# Editing a minibinder against an ImmA/IrrE family metallo-endopeptidase

The target was an ImmA/IrrE family metallo-endopeptidase from the bacterial candidate phyla, and its sequence here may represent a single domain.

Target sequence: MQGIINDFPQFEFVAGSIFVWSPQYQAIMYDRKRIRSNEGRLALLHEISHAVLGHRIYKYDIELIAMEVDAWEKTRELAQKYQVTVDEEHIAECIASYDHWITKRSTCPDCDSFCLQQARDQYRCFACGAVWEVNWRKDRRVTRRVVDREIHRAALPLQFAERK

The starting design was a minibinder of 87 residues: MRKMKITLTINGEEKIYNLEEFAEKLKEFMPAFLRVIPSEENLKELVRQAILLLSKPPKDEVKENAPSIAAVFEASGIDADIEIEFE

The site on the target had two main parts. One was a helical face bearing nonpolar I62, A66 and V69 and acidic E63, D70 and E73, with Y60 in a loop nearby. The other ran through D112 to Q118 and R124 to A127, offering the hydrophobic side chains of F114, L116 and F126 among polar groups.

All structures and changes in binding described here were predicted by computation, and none was measured. Each round was compared with the reference, meaning the best design up to that point, and every edit was made in the binder.

## Round 1: E74R

E74R, in helix 3, strengthened the modelled interaction. The original glutamate lay near target E63, putting two negative charges close together, whereas the arginine formed no lasting contact with the target. The gain therefore probably came from relieving repulsion. E74R was carried into the new reference.

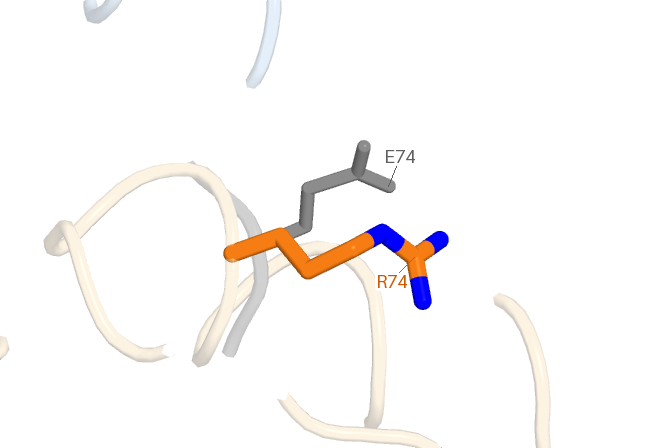
The E74R edit, with the old side chain gray and the new one orange; target residues, blue in close-ups, are too distant to appear here. Only one of the repeated predictions is pictured each time, with dashes for its possible hydrogen bonds; the text follows the consensus of the predictions, so the two can differ.

## Round 2: R35P

With R35P in helix 1, the modelled interaction got weaker. The arginine had rested against target V69 and formed salt bridges with D70 and E73, while proline only grazed V69. Proline also lacks the backbone NH used in helical hydrogen bonds, so local distortion may have mattered more than the lost contacts. The edit was dropped.

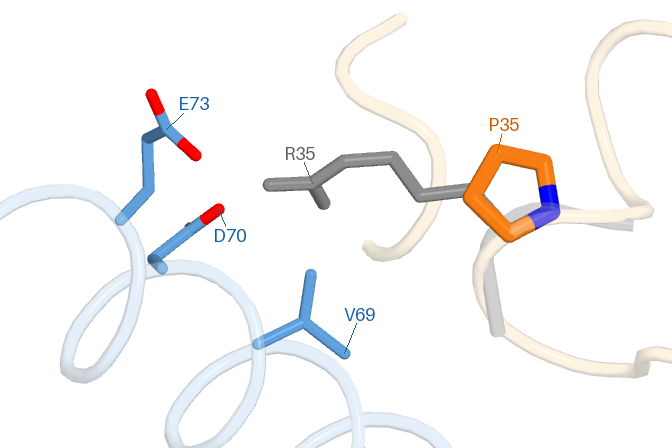
R35P beside target V69, D70 and E73.

## Round 3: N42D

N42D, in helix 2, weakened the modelled interaction and was not kept. Both side chains lay against target F114. Elsewhere, binder K27 and I51 gained contact with target F160, binder P67 met target Y60, and binder K56 no longer sat near the like charge of target R124.

These contacts did not explain the loss. One possibility is that a charged aspartate was costlier than a neutral amide to shield from water beside an aromatic ring.

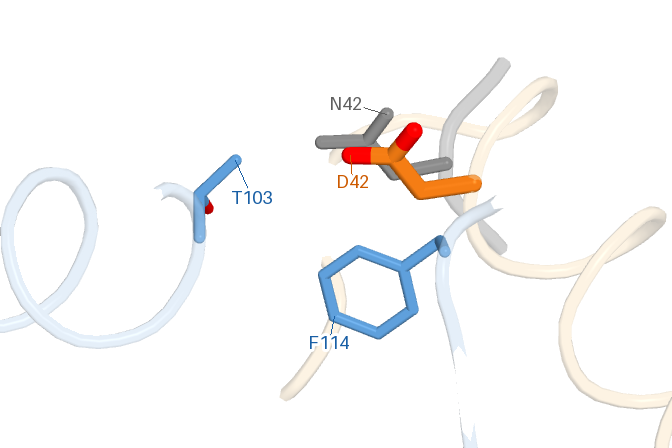
N42D with target T103 and F114.

## Round 4: L53Y

L53Y, in helix 2, left the modelled interaction about the same. Tyrosine leaned on target F126 as leucine had. Binder P58 gained contact with target F126 and binder I69 with target L116, while binder K56 lost its proximity to target R124 and F126. The larger ring seemed to be accommodated without net benefit, and the reference stood.

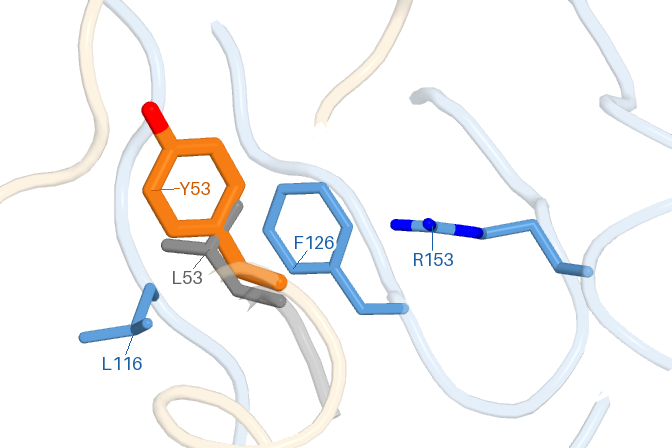
L53Y among target L116, F126 and R153.

## Round 5: R35F, Q49E, S68R and A75K

Together, R35F, Q49E, S68R and A75K made the modelled interaction far weaker. In the reference, binder R35 paired with target D70 and E73, while binder S68 and A75 touched target Y60 and I62, respectively. Binder Q49, in helix 2, nestled against target C115, L116 and C125 and hydrogen-bonded to the backbone of F126.

The variant could not be placed reliably on the target, so its contacts were unknown. Glutamate lacks glutamine's hydrogen-bond donor, and the two long basic side chains may have crowded the interface, but no single edit could be blamed. All were discarded.

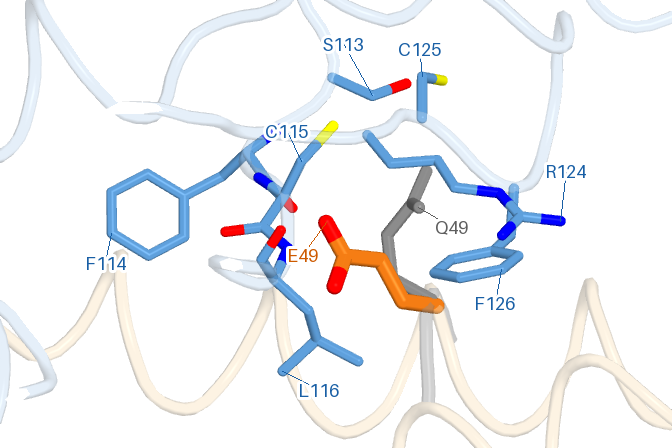
Q49E, with the variant laid onto the earlier design's pose, near target C115, L116, C125 and F126.

## Round 6: R2Q

The modelled interaction was essentially unchanged by R2Q. Neither residue at this loop position held a contact with the target, which probably explained the indifference. Binder Q49 gained some packing against target F126 to no evident advantage, and the reference kept R2.

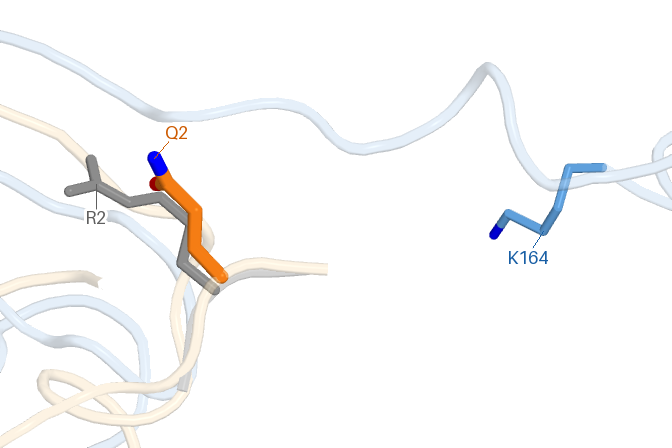
R2Q with target K164.

## Round 7: L53V

L53V made no appreciable difference to the modelled interaction. The shorter valine still reached target F126, and binder Q49 again picked up contact with that residue. Taken with L53Y, this suggested that the position accepted hydrophobic side chains of quite different sizes. Leucine stayed.

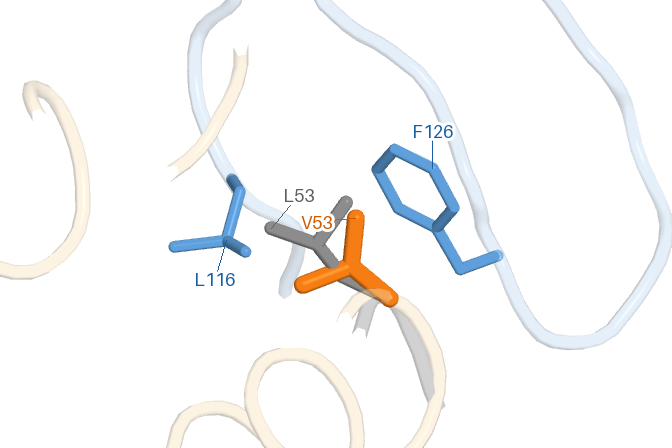
L53V next to target L116 and F126.

## Round 8: S68G

After S68G, in helix 3, the modelled interaction held steady. Serine had sat against target Y60, and glycine made a backbone hydrogen bond to it instead, while binder L46 gained contact with target C115. The serine side chain appeared dispensable, but the edit was not adopted.

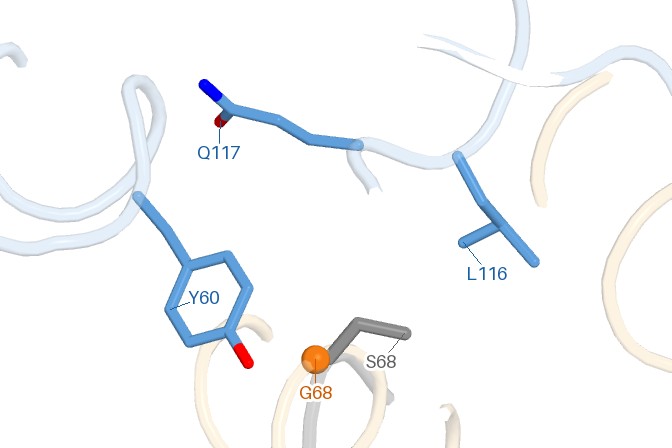
S68G with target Y60, L116 and Q117.

## Round 9: L46F

L46F, in helix 2, produced a modelled interaction of similar strength. Both residues lay across target F114 and L116. Binder L53 gained contact with target L116, while binder E45 lost its packing against target S113. Leucine apparently covered this hydrophobic patch well enough already, and it was retained.

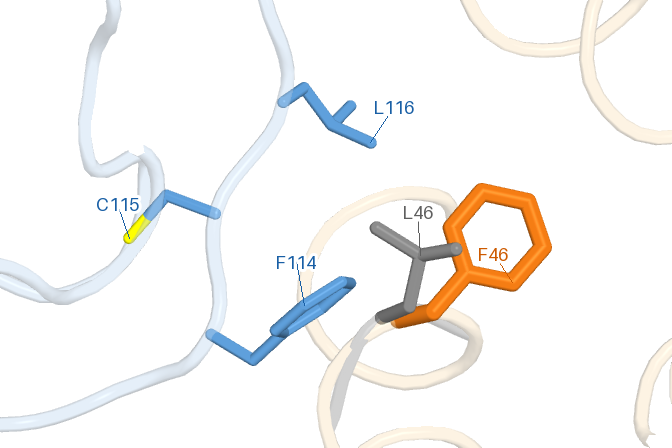
L46F beside target F114, C115 and L116.

## Round 10: A75Q

The modelled interaction became weaker with A75Q, in helix 3. Alanine had touched target I62, and glutamine extended to E63 and A66 as well. Wider contact need not be favorable: the longer, polar side chain may have crowded a close approach or partly buried its amide without a partner. The reference kept alanine.

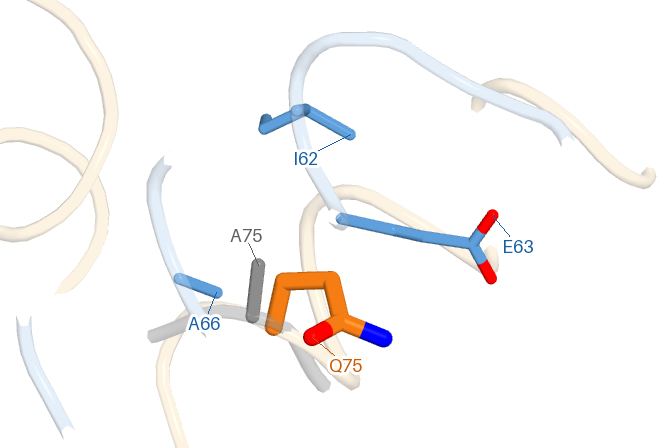
A75Q with target I62, E63 and A66.

## Round 11: K59E

K59E, in helix 3, made the modelled interaction stronger. Neither residue contacted the target consistently, but nearby binder K56 gained a hydrogen bond to the backbone of target F126 and was no longer close to positively charged target R124. The charge reversal plausibly acted indirectly, by repositioning that lysine or easing local repulsion. The reference now carried E74R and K59E.

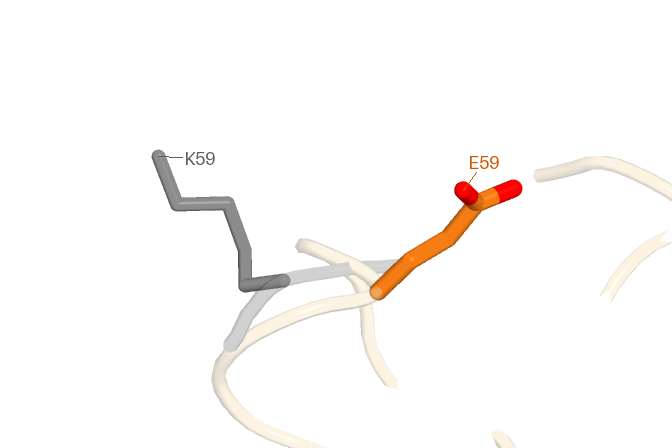
K59E, with no target residue near enough to be drawn.

## Round 12: P38D, Q49K, E61P and V72I

Combining P38D, Q49K, E61P and V72I weakened the modelled interaction greatly. Beforehand, binder P38 had rested on target D99, and binder Q49 had hydrogen-bonded to the target backbone at F126. Binder E61 had formed a salt bridge with target R124, and binder V72 had just brushed target I62.

No dependable binding arrangement emerged for the variant. Possible causes included an aspartate facing another acid, a lysine replacing a fitted amide, and a proline disturbing helix 3, but their effects could not be separated. The set was rejected.

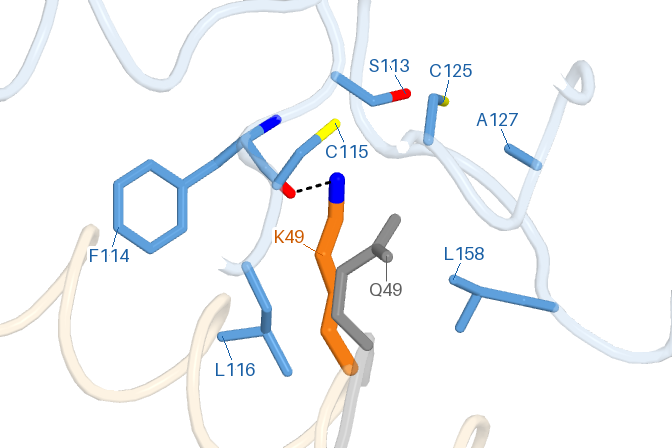
Q49K amid target residues including F114, C115, L116 and C125.

## Round 13: V72I

On its own, V72I in helix 3 left the modelled interaction much as it was. The extra methyl group turned a glancing contact with target I62 into fuller packing, and binder L53 gained contact with target L116. This edit alone was thus unlikely to explain the previous round's loss. The reference kept valine.

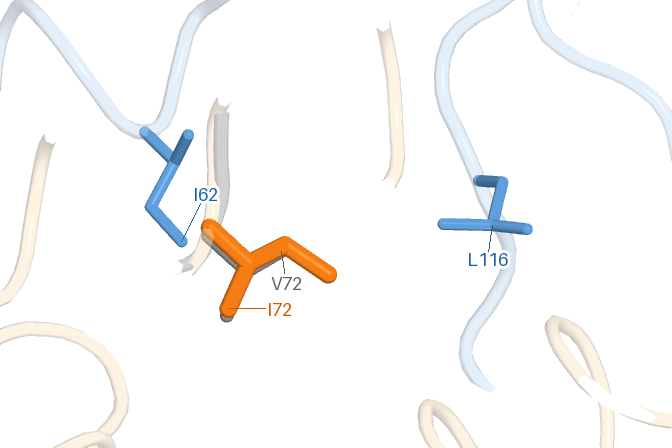
V72I near target I62 and L116.

## Round 14: L52E

L52E, in helix 2, had little effect on the modelled interaction and was not carried forward. Glutamate kept leucine's contact with target F126 but lost that with A127. The hydrogen bond from binder E45 moved from target S113 to the backbone of F114, and binder K56 lost its bond to target F126. Position 52 may have been exposed enough for a charged tip to remain in water.

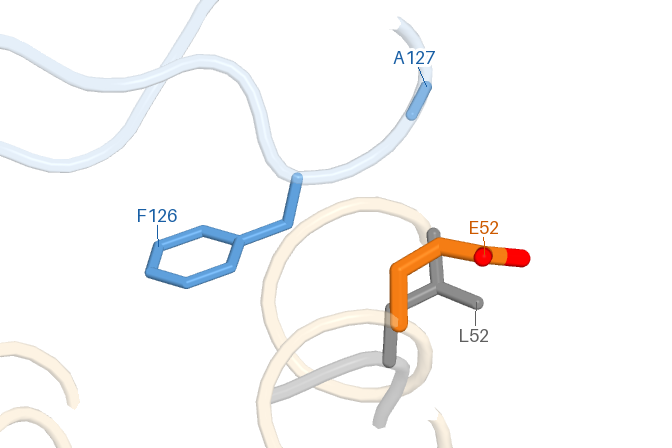
L52E alongside target F126 and A127.

## Round 15: R35A

With R35A, the modelled interaction stayed about level. Alanine gave up the contact with target V69 and the salt bridges to D70 and E73, and formed nothing lasting in their place. Those bridges evidently added little, as is common for charge pairs exposed to water. This supported backbone disturbance as the reason for the loss with R35P. Arginine remained in the reference.

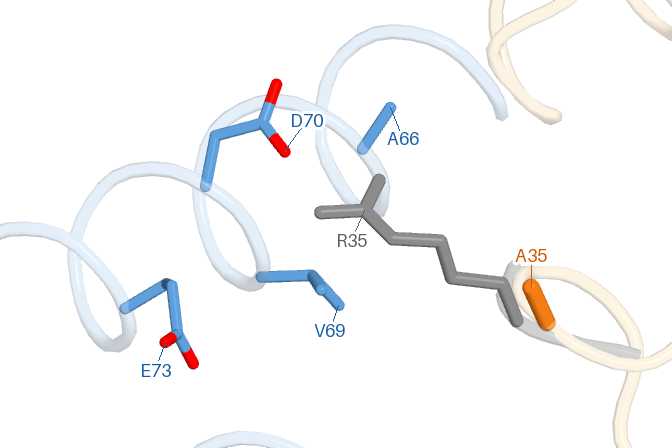
R35A with target A66, V69, D70 and E73.

## Round 16: R35M, E45F, E61W and V72I

A far weaker modelled interaction followed from R35M, E45F, E61W and V72I. In the reference, binder R35 and V72 faced the target's helical patch, binder E45 hydrogen-bonded to target S113 and touched F114, and binder E61 paired with target R124. The variant's placement was too uncertain to assign contacts.

Since V72I and removal of the arginine had each been tolerated, suspicion fell on replacing the two glutamates with bulky aromatics. Neither replacement was tested alone, however, and neither was the methionine. The reference was unchanged.

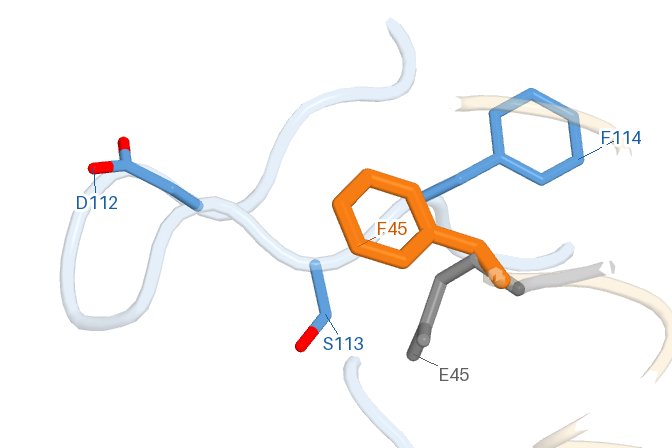
E45F beside target D112, S113 and F114.

## Round 17: R48K, A50S, P57S and N65T

R48K, A50S, P57S and N65T together strengthened the modelled interaction. In binder helix 2, K48 lost the arginine's faint contacts with target S113 and A127, while S50 skimmed target L116 as alanine had. Binder S57, in a loop, newly brushed target F126. In helix 3, binder T65 kept the asparagine's contact with target F126 and added packing against L116 and a hydrogen bond to Q118.

Binder E61 also gained a hydrogen bond to target Q118 and packing against R124 and F126, although binder K56 lost its bond to the target backbone. Threonine's methyl and hydroxyl groups plausibly suited this mixed surface, but the credit belonged to the set, and all four edits were kept.

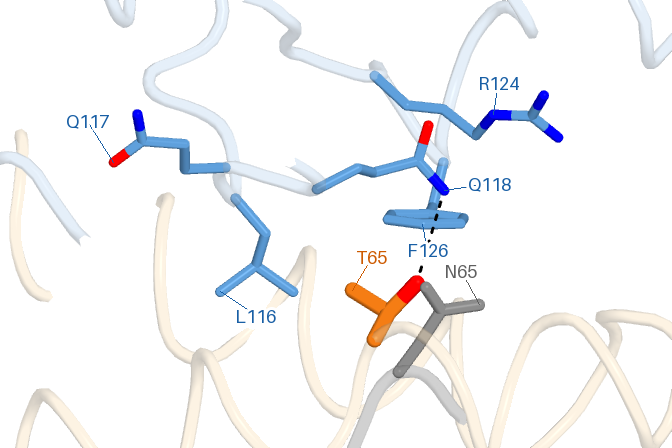
N65T among target L116, Q117, Q118, R124 and F126.

## The final design

The best design carried R48K, A50S, P57S, K59E, N65T and E74R. Its modelled interaction was far stronger than that of the starting design, and its interface was predicted with confidence.

Final sequence: MRKMKITLTINGEEKIYNLEEFAEKLKEFMPAFLRVIPSEENLKELVKQSILLLSKSPEDEVKETAPSIAAVFRASGIDADIEIEFE

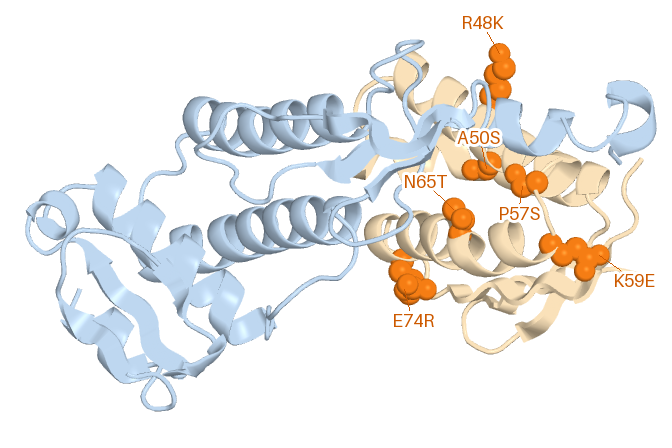
The whole final complex, with the target pale blue, the binder pale orange and side chains that differ from the start as orange spheres.

## What this target wants from a binder

The predictions favored hydrophobic cover for target F114, L116 and F126, supplied by binder I37, L46, L52, L53 and I69. Larger rings at binder positions 46 and 53 brought no gain, and position 52 tolerated glutamate. On the helical face, binder V36, I37 and A75 met target I62, with small alanine preferred to glutamine at 75.

Around that packing, the favored design placed polar side chains with specific partners. Binder E45 and Q49 bonded to the target backbone, binder E61 paired with target R124, and binder E61 and T65 both bonded to target Q118. These positions were edited only in groups, so their individual worth remained uncertain, but every set that replaced Q49 or E61 greatly weakened predicted binding.

The predictions also favored arginine over an acid at binder position 74, near target E63, and glutamate over lysine at binder position 59, although neither new residue held a direct contact. They argued against aspartate at binder position 42, beside target F114, and against proline at binder position 35, where arginine and alanine served about equally well.